A histidine on one of the target's helices lay at the centre of the modelled site, within reach of two antibody loops and surrounded by charged and nonpolar side chains. The target was an ArsR family transcriptional regulator from Lactobacillaceae, possibly a single domain of it, and the binder was an antibody Fv, numbered here sequentially along each chain. All structures and outcomes below came from a structural model and remain predictions, plausible but untested.

The target sequence was: MEKERTLAAFAAVMPAFAIFQDARRQQLMTELCCKEELTVNELTATTSLSRPAVSHHLKLMLDAGVIKVRQVGVERRYSPNLAPVIAQLKELTTALES

The starting design was: VH: QVQLKQSDAELVKPGASVKISCKASGYTSSDATDHWVKQKPEQGLDWIGYIIPLIDSTKYNEKFKDKVTLTADKSSSTASMHLNSLTSEDSAVYFCKREYEEFTYWGQGTTLTVSS VL: DILMTQSHKFMSTSVGDRVSITCKASQDIDIDLAWYQQKPGRSPKVLIYSASSRYTGVPDRFTGSGSGTDFTLTISNVQSEDLTDYFCQQDLEPPLTFGVGTKLELK

Predicted starting complex, target first:
Amino acid sequence: MEKERTLAAFAAVMPAFAIFQDARRQQLMTELCCKEELTVNELTATTSLSRPAVSHHLKLMLDAGVIKVRQVGVERRYSPNLAPVIAQLKELTTALES
Amino acid sequence: QVQLKQSDAELVKPGASVKISCKASGYTSSDATDHWVKQKPEQGLDWIGYIIPLIDSTKYNEKFKDKVTLTADKSSSTASMHLNSLTSEDSAVYFCKREYEEFTYWGQGTTLTVSS
Amino acid sequence: DILMTQSHKFMSTSVGDRVSITCKASQDIDIDLAWYQQKPGRSPKVLIYSASSRYTGVPDRFTGSGSGTDFTLTISNVQSEDLTDYFCQQDLEPPLTFGVGTKLELK
Repeated sequence: MEKERTLAAFAAVMPAFAIFQDARRQQLMTELCCKEELTVNELTATTSLSRPAVSHHLKLMLDAGVIKVRQVGVERRYSPNLAPVIAQLKELTTALES
Repeated sequence: QVQLKQSDAELVKPGASVKISCKASGYTSSDATDHWVKQKPEQGLDWIGYIIPLIDSTKYNEKFKDKVTLTADKSSSTASMHLNSLTSEDSAVYFCKREYEEFTYWGQGTTLTVSS
Repeated sequence: DILMTQSHKFMSTSVGDRVSITCKASQDIDIDLAWYQQKPGRSPKVLIYSASSRYTGVPDRFTGSGSGTDFTLTISNVQSEDLTDYFCQQDLEPPLTFGVGTKLELK
């Protein structure tokens, strides 16, 4: 029982760890946390990456569920989706401390 | 230099299942996206779906969701597409395509023929 | 699903000419549009990504333009090897649909 809970907690948070191993994705997330909501072009302006490279990283982050997207007319606006990740990290901490 | 090598052509009977593989050489990163595309003779291209091995995420074209299962093995840099319950409508050339940032690589295609 | 329409299935041209192939999306896709070339019996080859960015190694005679719903691939100074099939594909959201293609033929 205890082992199964801990393994499930690791599995739940593992996509977020995989995403944030990359410093460029850490930087993109930091910008989103500071500014609340940004477009691909606005994020690209904060990095040395090309727009397609930023879009690639945002796609990975979106599919992993660590960001969310809102369509506003012709624009896609990205924002953090960290509440689930924080909950998963708390569960993992609880499981490990037991 | 990244190269994608797809498995050999297959001739199979209706009702069978088949696995088509796509192996990347020279690749060391798992955060690429591996797409699959179907092309029937003298027809356009149909996007089947993709898999992102880094996070084990898949997306399927609804048209193919009951026909196709996509998997990936990060340790061997191999993506695979499983087709079930084959019919003559599944006879086509199947391509894998790997995308990483602005880079795009295509496999050579795998011809699947479903014939009695 | 986002429908990608290439209004001309066939286009006739001559070596040395300028030709423009069009692609229209059924909804706004910003610049999330790629152009591919496919020769008979071969896999597709990317020419243009992000509507106007030329892929590495693609000759300067290939130019992509447009945003939103209307996109154009222009081939200046057509070469004999350019007389083949061209497809557009939207890359905004799944399913990542293709146009039916345009075949360039010798006039």

That histidine, His56, was touched by VH Asp31 of CDR-H1 and by VH Tyr100 and Glu101 of CDR-H3. CDR-H2 lay against target Leu60, Asp63 and nearby nonpolar residues, while VL Asp30 and Asp32 of CDR-L1 paired with target Arg51. Each trial was compared with the baseline, the best design up to that point.

The first trial changed VH aspartate 31 to asparagine, and the variant ranked far worse than the starting design. The aspartate had formed a salt bridge with target Arg25, made a backbone hydrogen bond to His56 and rested on Leu60, although it sat near the like charge of Asp22. Asparagine kept the shape without the charge, but the model could not place this variant reliably, so the cause remained uncertain.

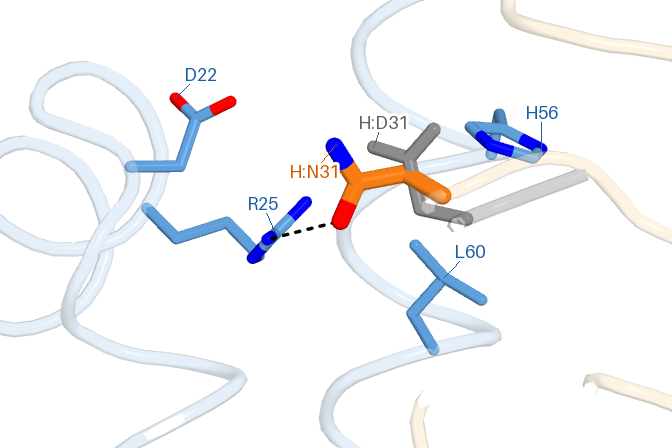
VH aspartate 31 to asparagine near target Asp22, Arg25, His56 and Leu60, with the old side chain gray, the new one orange and target residues blue. Only one of the repeated predictions is pictured each time, with dashes for its possible hydrogen bonds; some don't hold up in repeat predictions, and the text doesn't count them.

The second trial combined VH glutamate 99 to histidine, VH glutamate 102 to lysine, VL aspartate 32 to serine and VL serine 50 to glycine. It scored far below the baseline, with no dependable pose. VH Glu99 had grazed target His56, VH Glu102 and VL Ser50 had met Pro52, and VL Asp32 had paired with Arg51. Removing so much negative charge opposite an arginine-rich surface may have hurt, though no single mutation could be blamed.

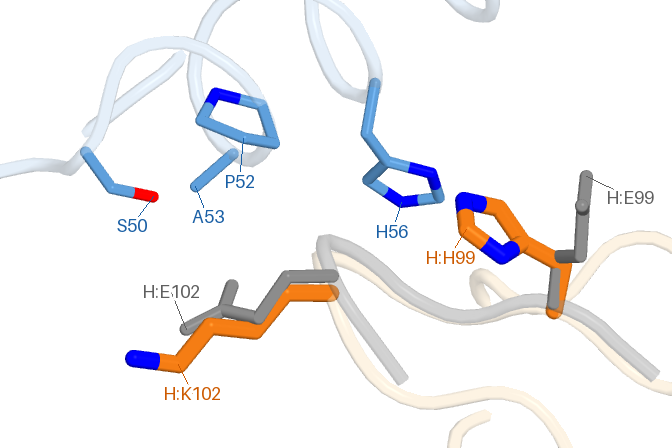
VH glutamate 102 to lysine and glutamate 99 to histidine, overlaid on the baseline pose near target Ser50, Pro52, Ala53 and His56.

With VL leucine 92 to proline, in CDR-L3, the design was more likely to bind, by the model, and became the baseline. Leucine had lain against target Arg76, whereas proline made no lasting contact. Elsewhere, VH Ser57 settled against target Asp63 and VL Asp30 gained a hydrogen bond to Asn41. Since proline restricts the backbone, the benefit may have come indirectly through loop shape.

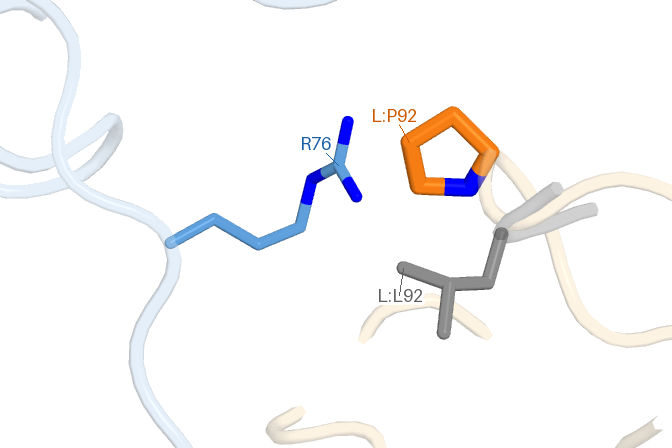
VL leucine 92 to proline beside target Arg76.

Changing VL proline 92 to glutamate gave a design that ranked far worse. The glutamate formed a salt bridge with target Arg76, but the contacts gained by VH Ser57 and VL Asp30 disappeared. Both leucine and glutamate had thus reached the arginine and fared worse than proline, suggesting that this position mattered more for positioning the binder than for direct contact.

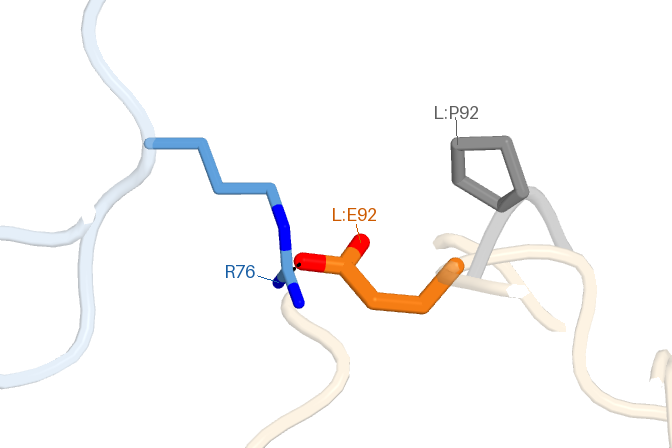
VL proline 92 to glutamate beside target Arg76.

The next trial, VH tyrosine 50 to arginine in CDR-H2, scored below the baseline. Tyrosine had leaned on target Lys59 and Asp63 and hydrogen-bonded to the latter. Arginine made a salt bridge with Asp63, and VL Asp91 made one with Lys59, but the same VH Ser57 and VL Asp30 contacts were lost. A positive charge so close to the target's lysine may also have offset the new pairings.

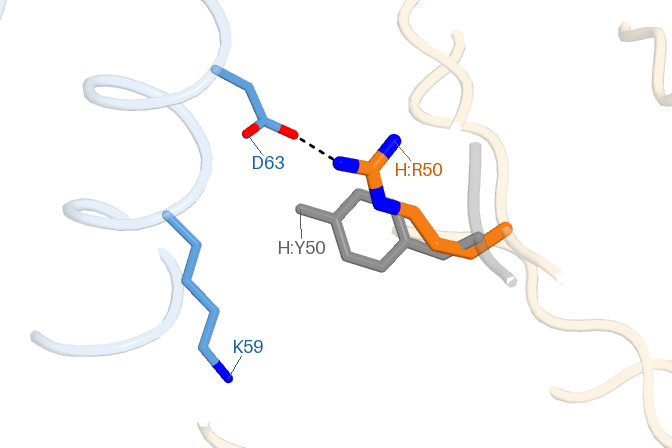
VH tyrosine 50 to arginine near target Lys59 and Asp63.

VH lysine 59 to asparagine and VL aspartate 28 to tyrosine together ranked better, and both were carried forward. The lysine had only brushed target Asp63, and the asparagine had no consistent partner. Tyrosine lay against target Val74 as the aspartate had, and its ring was plausibly a better match for a nonpolar neighbour. VL Asp91 also gained a salt bridge with target Lys59. The two contributions could not be separated.

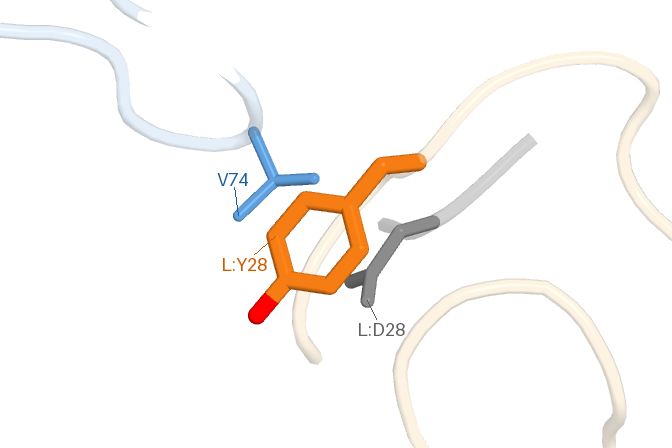
VL aspartate 28 to tyrosine beside target Val74.

The seventh trial introduced VH aspartate 31 to glycine, VH threonine 33 to isoleucine, VH tyrosine 50 to glutamate and VL leucine 96 to isoleucine. This design scored above the baseline and replaced it. Glycine kept the backbone hydrogen bond to target His56, giving up the Arg25 bridge and Leu60 contact but escaping the repulsion from Asp22. The larger, nonpolar isoleucine 33 packed against His56, Lys59 and Leu60, which threonine had scarcely reached. VH Glu50 took over the salt bridge to Lys59 from VL Asp91, despite lying near Asp63, and VL residue 96 stayed out of steady contact.

Around these mutations, VH Asn59 replaced Ser57 as the hydrogen-bond partner of target Asp63, VH Tyr100 reached His57, and VH Glu101 gained a backbone hydrogen bond to His56. A closer fit along this helix probably explained the gain, which belonged to the set as a whole.

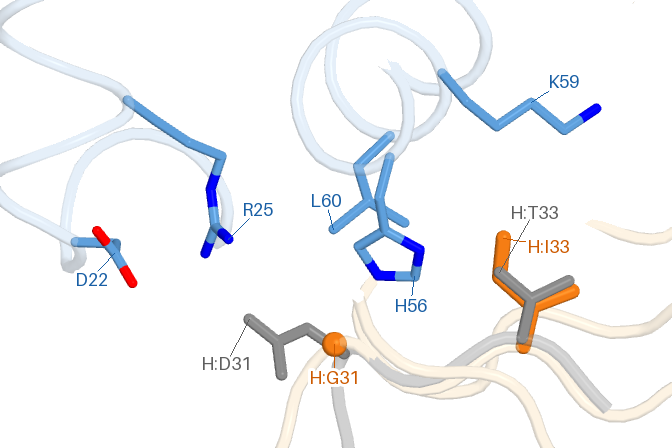
VH aspartate 31 to glycine and threonine 33 to isoleucine near target Asp22, Arg25, His56, Lys59 and Leu60.

A variant carrying VH leucine 54 to glutamine, VL aspartate 30 to tyrosine, VL aspartate 32 to proline and VL serine 50 to tyrosine was far less likely to bind, by the model. No convincing pose emerged. The mutations removed both aspartates paired with target Arg51, one also bonded to Asn41, put a polar group where leucine had met Ala18, and added bulk near Pro52. The lost salt bridges were a plausible cause, but were not tested alone.

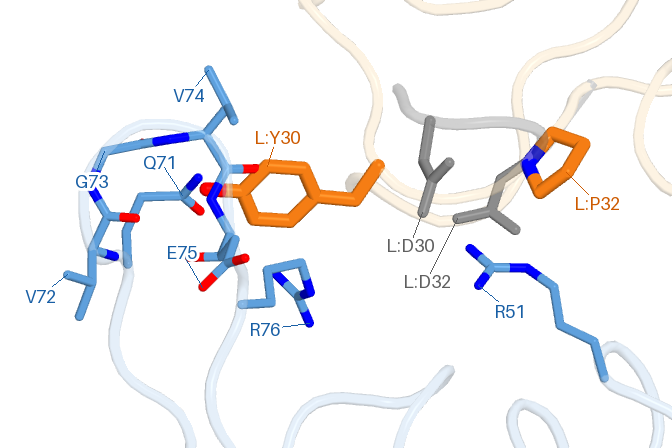
VL aspartate 30 to tyrosine and aspartate 32 to proline, overlaid on the baseline pose near target Arg51, Val74 and Arg76.

Reverting VH glycine 31 to aspartate left the ranking about the same, and glycine was kept. The salt bridge to target Arg25 returned along with the repulsion from Asp22, and the backbone bond to His56 persisted. VH Glu101 gained packing on His56, while VH Ile33 lost touch with Lys59 and VH Tyr100 with His57. Glycine was therefore unlikely to have driven the earlier gain. Its tolerance also meant that lost charge alone could not explain the asparagine result, although that came from an earlier baseline.

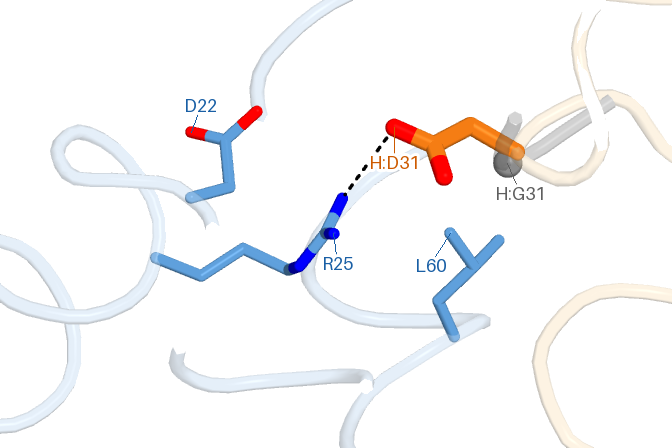
VH glycine 31 to aspartate near target Asp22, Arg25 and Leu60.

The tenth trial joined VH isoleucine 33 to serine, VH leucine 54 to valine, VH glutamate 101 to serine and VL isoleucine 31 to histidine. It ranked far worse and could not be placed with confidence. Glu101 had paired with target Arg24, touched Ala53 and hydrogen-bonded to His56 and His57. A short, neutral serine could hardly replace it, or fill the space of Ile33 over Leu60, although the changes facing Ala18 and Arg51 may also have contributed.

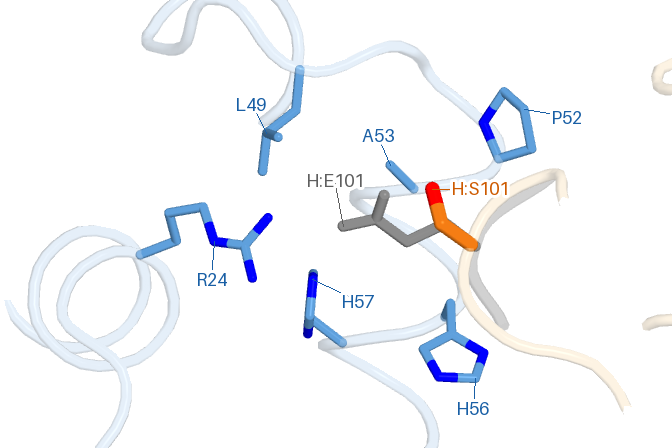
VH glutamate 101 to serine, overlaid on the baseline pose near target Arg24, Ala53, His56 and His57.

Pairing VH glutamate 101 to methionine with VL aspartate 30 to tryptophan scored far below the baseline, leaving the pose unresolved. Methionine offered similar length but no carboxylate for target Arg24 or His57, and tryptophan could not form the salt bridge to Arg51. Hydrophobic bulk appeared a poor substitute for charge at one or both positions.

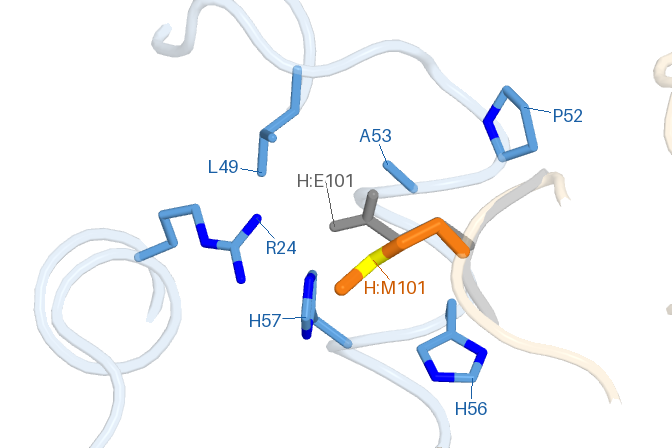
VH glutamate 101 to methionine, overlaid on the baseline pose near target Arg24, Ala53, His56 and His57.

The framework mutation VL tyrosine 49 to serine scored about level with the baseline and was not retained. The ring had rested on target Pro52, and serine made no regular contact, so this packing seemed dispensable.

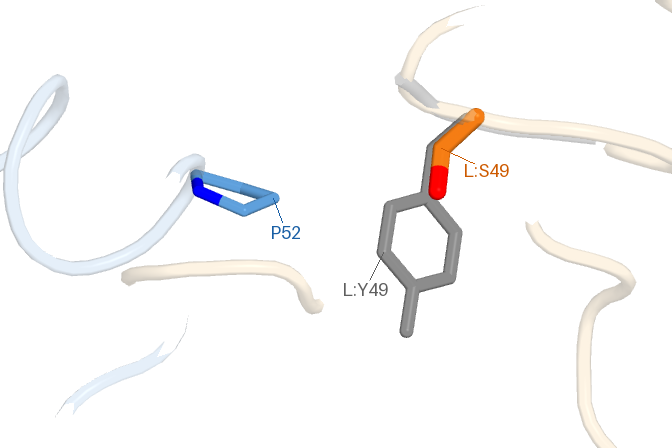
VL tyrosine 49 to serine beside target Pro52.

Next door in CDR-L2, VL serine 50 to alanine ranked essentially no differently, and serine stayed. Both residues only skimmed target Pro52, suggesting that the hydroxyl contributed little.

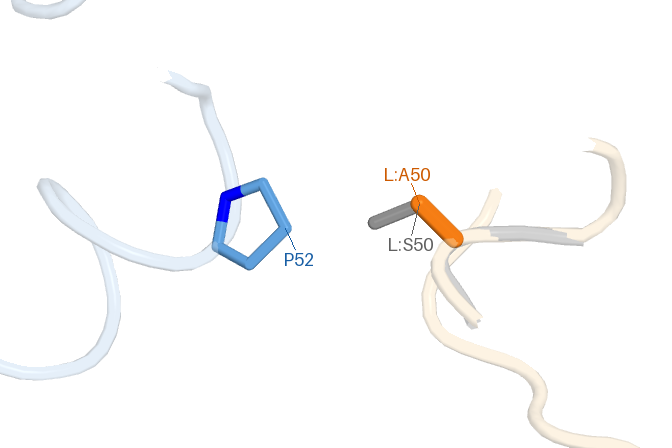
VL serine 50 to alanine beside target Pro52.

After VL isoleucine 31 to glutamate, the design was about as likely to bind, by the model, and the baseline stood. Glutamate preserved the packing against target Arg51 and added a salt bridge. With VL Asp30 and Asp32 already engaging that arginine, further negative charge may have had little to offer.

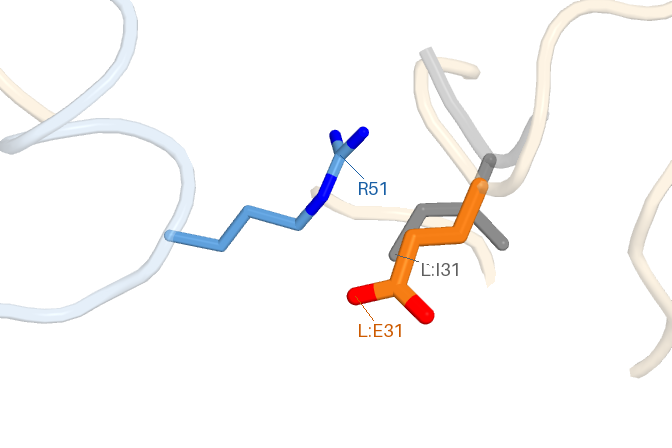
VL isoleucine 31 to glutamate beside target Arg51.

The fifteenth trial brought together VH glutamate 50 to leucine, VH leucine 54 to methionine, VH glutamate 101 to tyrosine and VL aspartate 32 to glutamate, and it ranked far worse. Leucine 50 lost the bridge to target Lys59, which passed to VL Asp91, and methionine 54 met Leu60 instead of Ala18. Tyrosine 101 lay against Ala53, His56 and His57 and hydrogen-bonded to Arg25, but the Arg24 salt bridge vanished, as did VH Tyr100's contacts with Arg24 and both histidines. VL Glu32 still paired with Arg51. Disruption of CDR-H3 was a likely, though unisolated, cause.

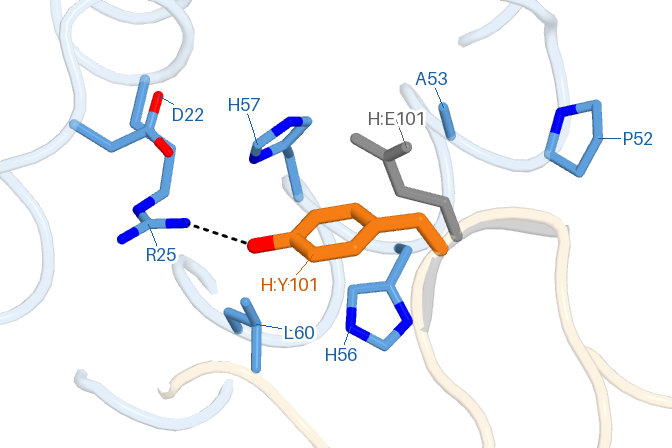
VH glutamate 101 to tyrosine near target Arg25, Ala53, His56 and His57.

The best design overall came from the seventh trial. It carried VH Gly31, Ile33, Glu50 and Asn59 with VL Tyr28, Pro92 and Ile96, ranked far better than the start, and had a confidently predicted interface.

Its sequence was: VH: QVQLKQSDAELVKPGASVKISCKASGYTSSGAIDHWVKQKPEQGLDWIGEIIPLIDSTNYNEKFKDKVTLTADKSSSTASMHLNSLTSEDSAVYFCKREYEEFTYWGQGTTLTVSS VL: DILMTQSHKFMSTSVGDRVSITCKASQYIDIDLAWYQQKPGRSPKVLIYSASSRYTGVPDRFTGSGSGTDFTLTISNVQSEDLTDYFCQQDPEPPITFGVGTKLELK

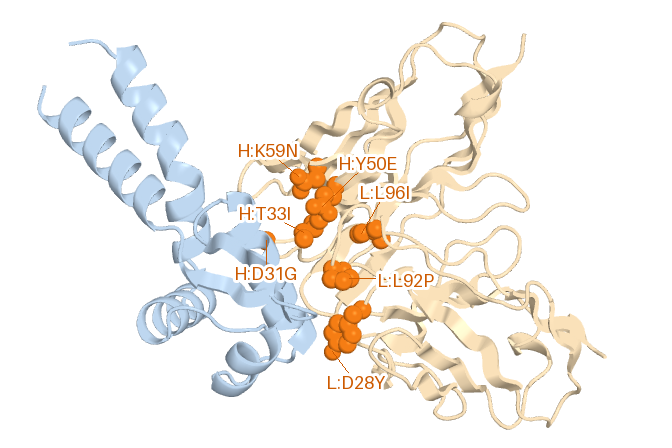
The final complex, with the target pale blue, the binder pale orange and side chains differing from the start as orange spheres.

Taken together, the predictions favored acidic side chains facing the target's basic residues: VH Glu101 at Arg24, VL Asp30 and Asp32 at Arg51, and VH Glu50 at Lys59. They favored a nonpolar VH Ile33 and an aromatic VH Tyr100 around His56, and a polar VH Asn59 at Asp63. The aliphatic VH Ile52, Leu54 and Ile55 covered the patch formed by Pro15, Ala18, Ile19, Leu60 and Ala64, and VL Tyr28 met Val74. Most of these preferences rested on modelled contacts and combined mutations, whereas proline at VL 92 was supported by single substitutions. VL 31, 49 and 50 tolerated the single changes tried, and VH 31 accepted glycine or aspartate.

The predictions argued against asparagine at VH 31, arginine at VH 50 and glutamate at VL 92, and every variant that removed the acid at VH 101, VL 30 or VL 32 fared far worse, always alongside other mutations. No single mutation that added a salt bridge improved the ranking, so the model appeared to favor preserving the overall fit over gaining another charge pair.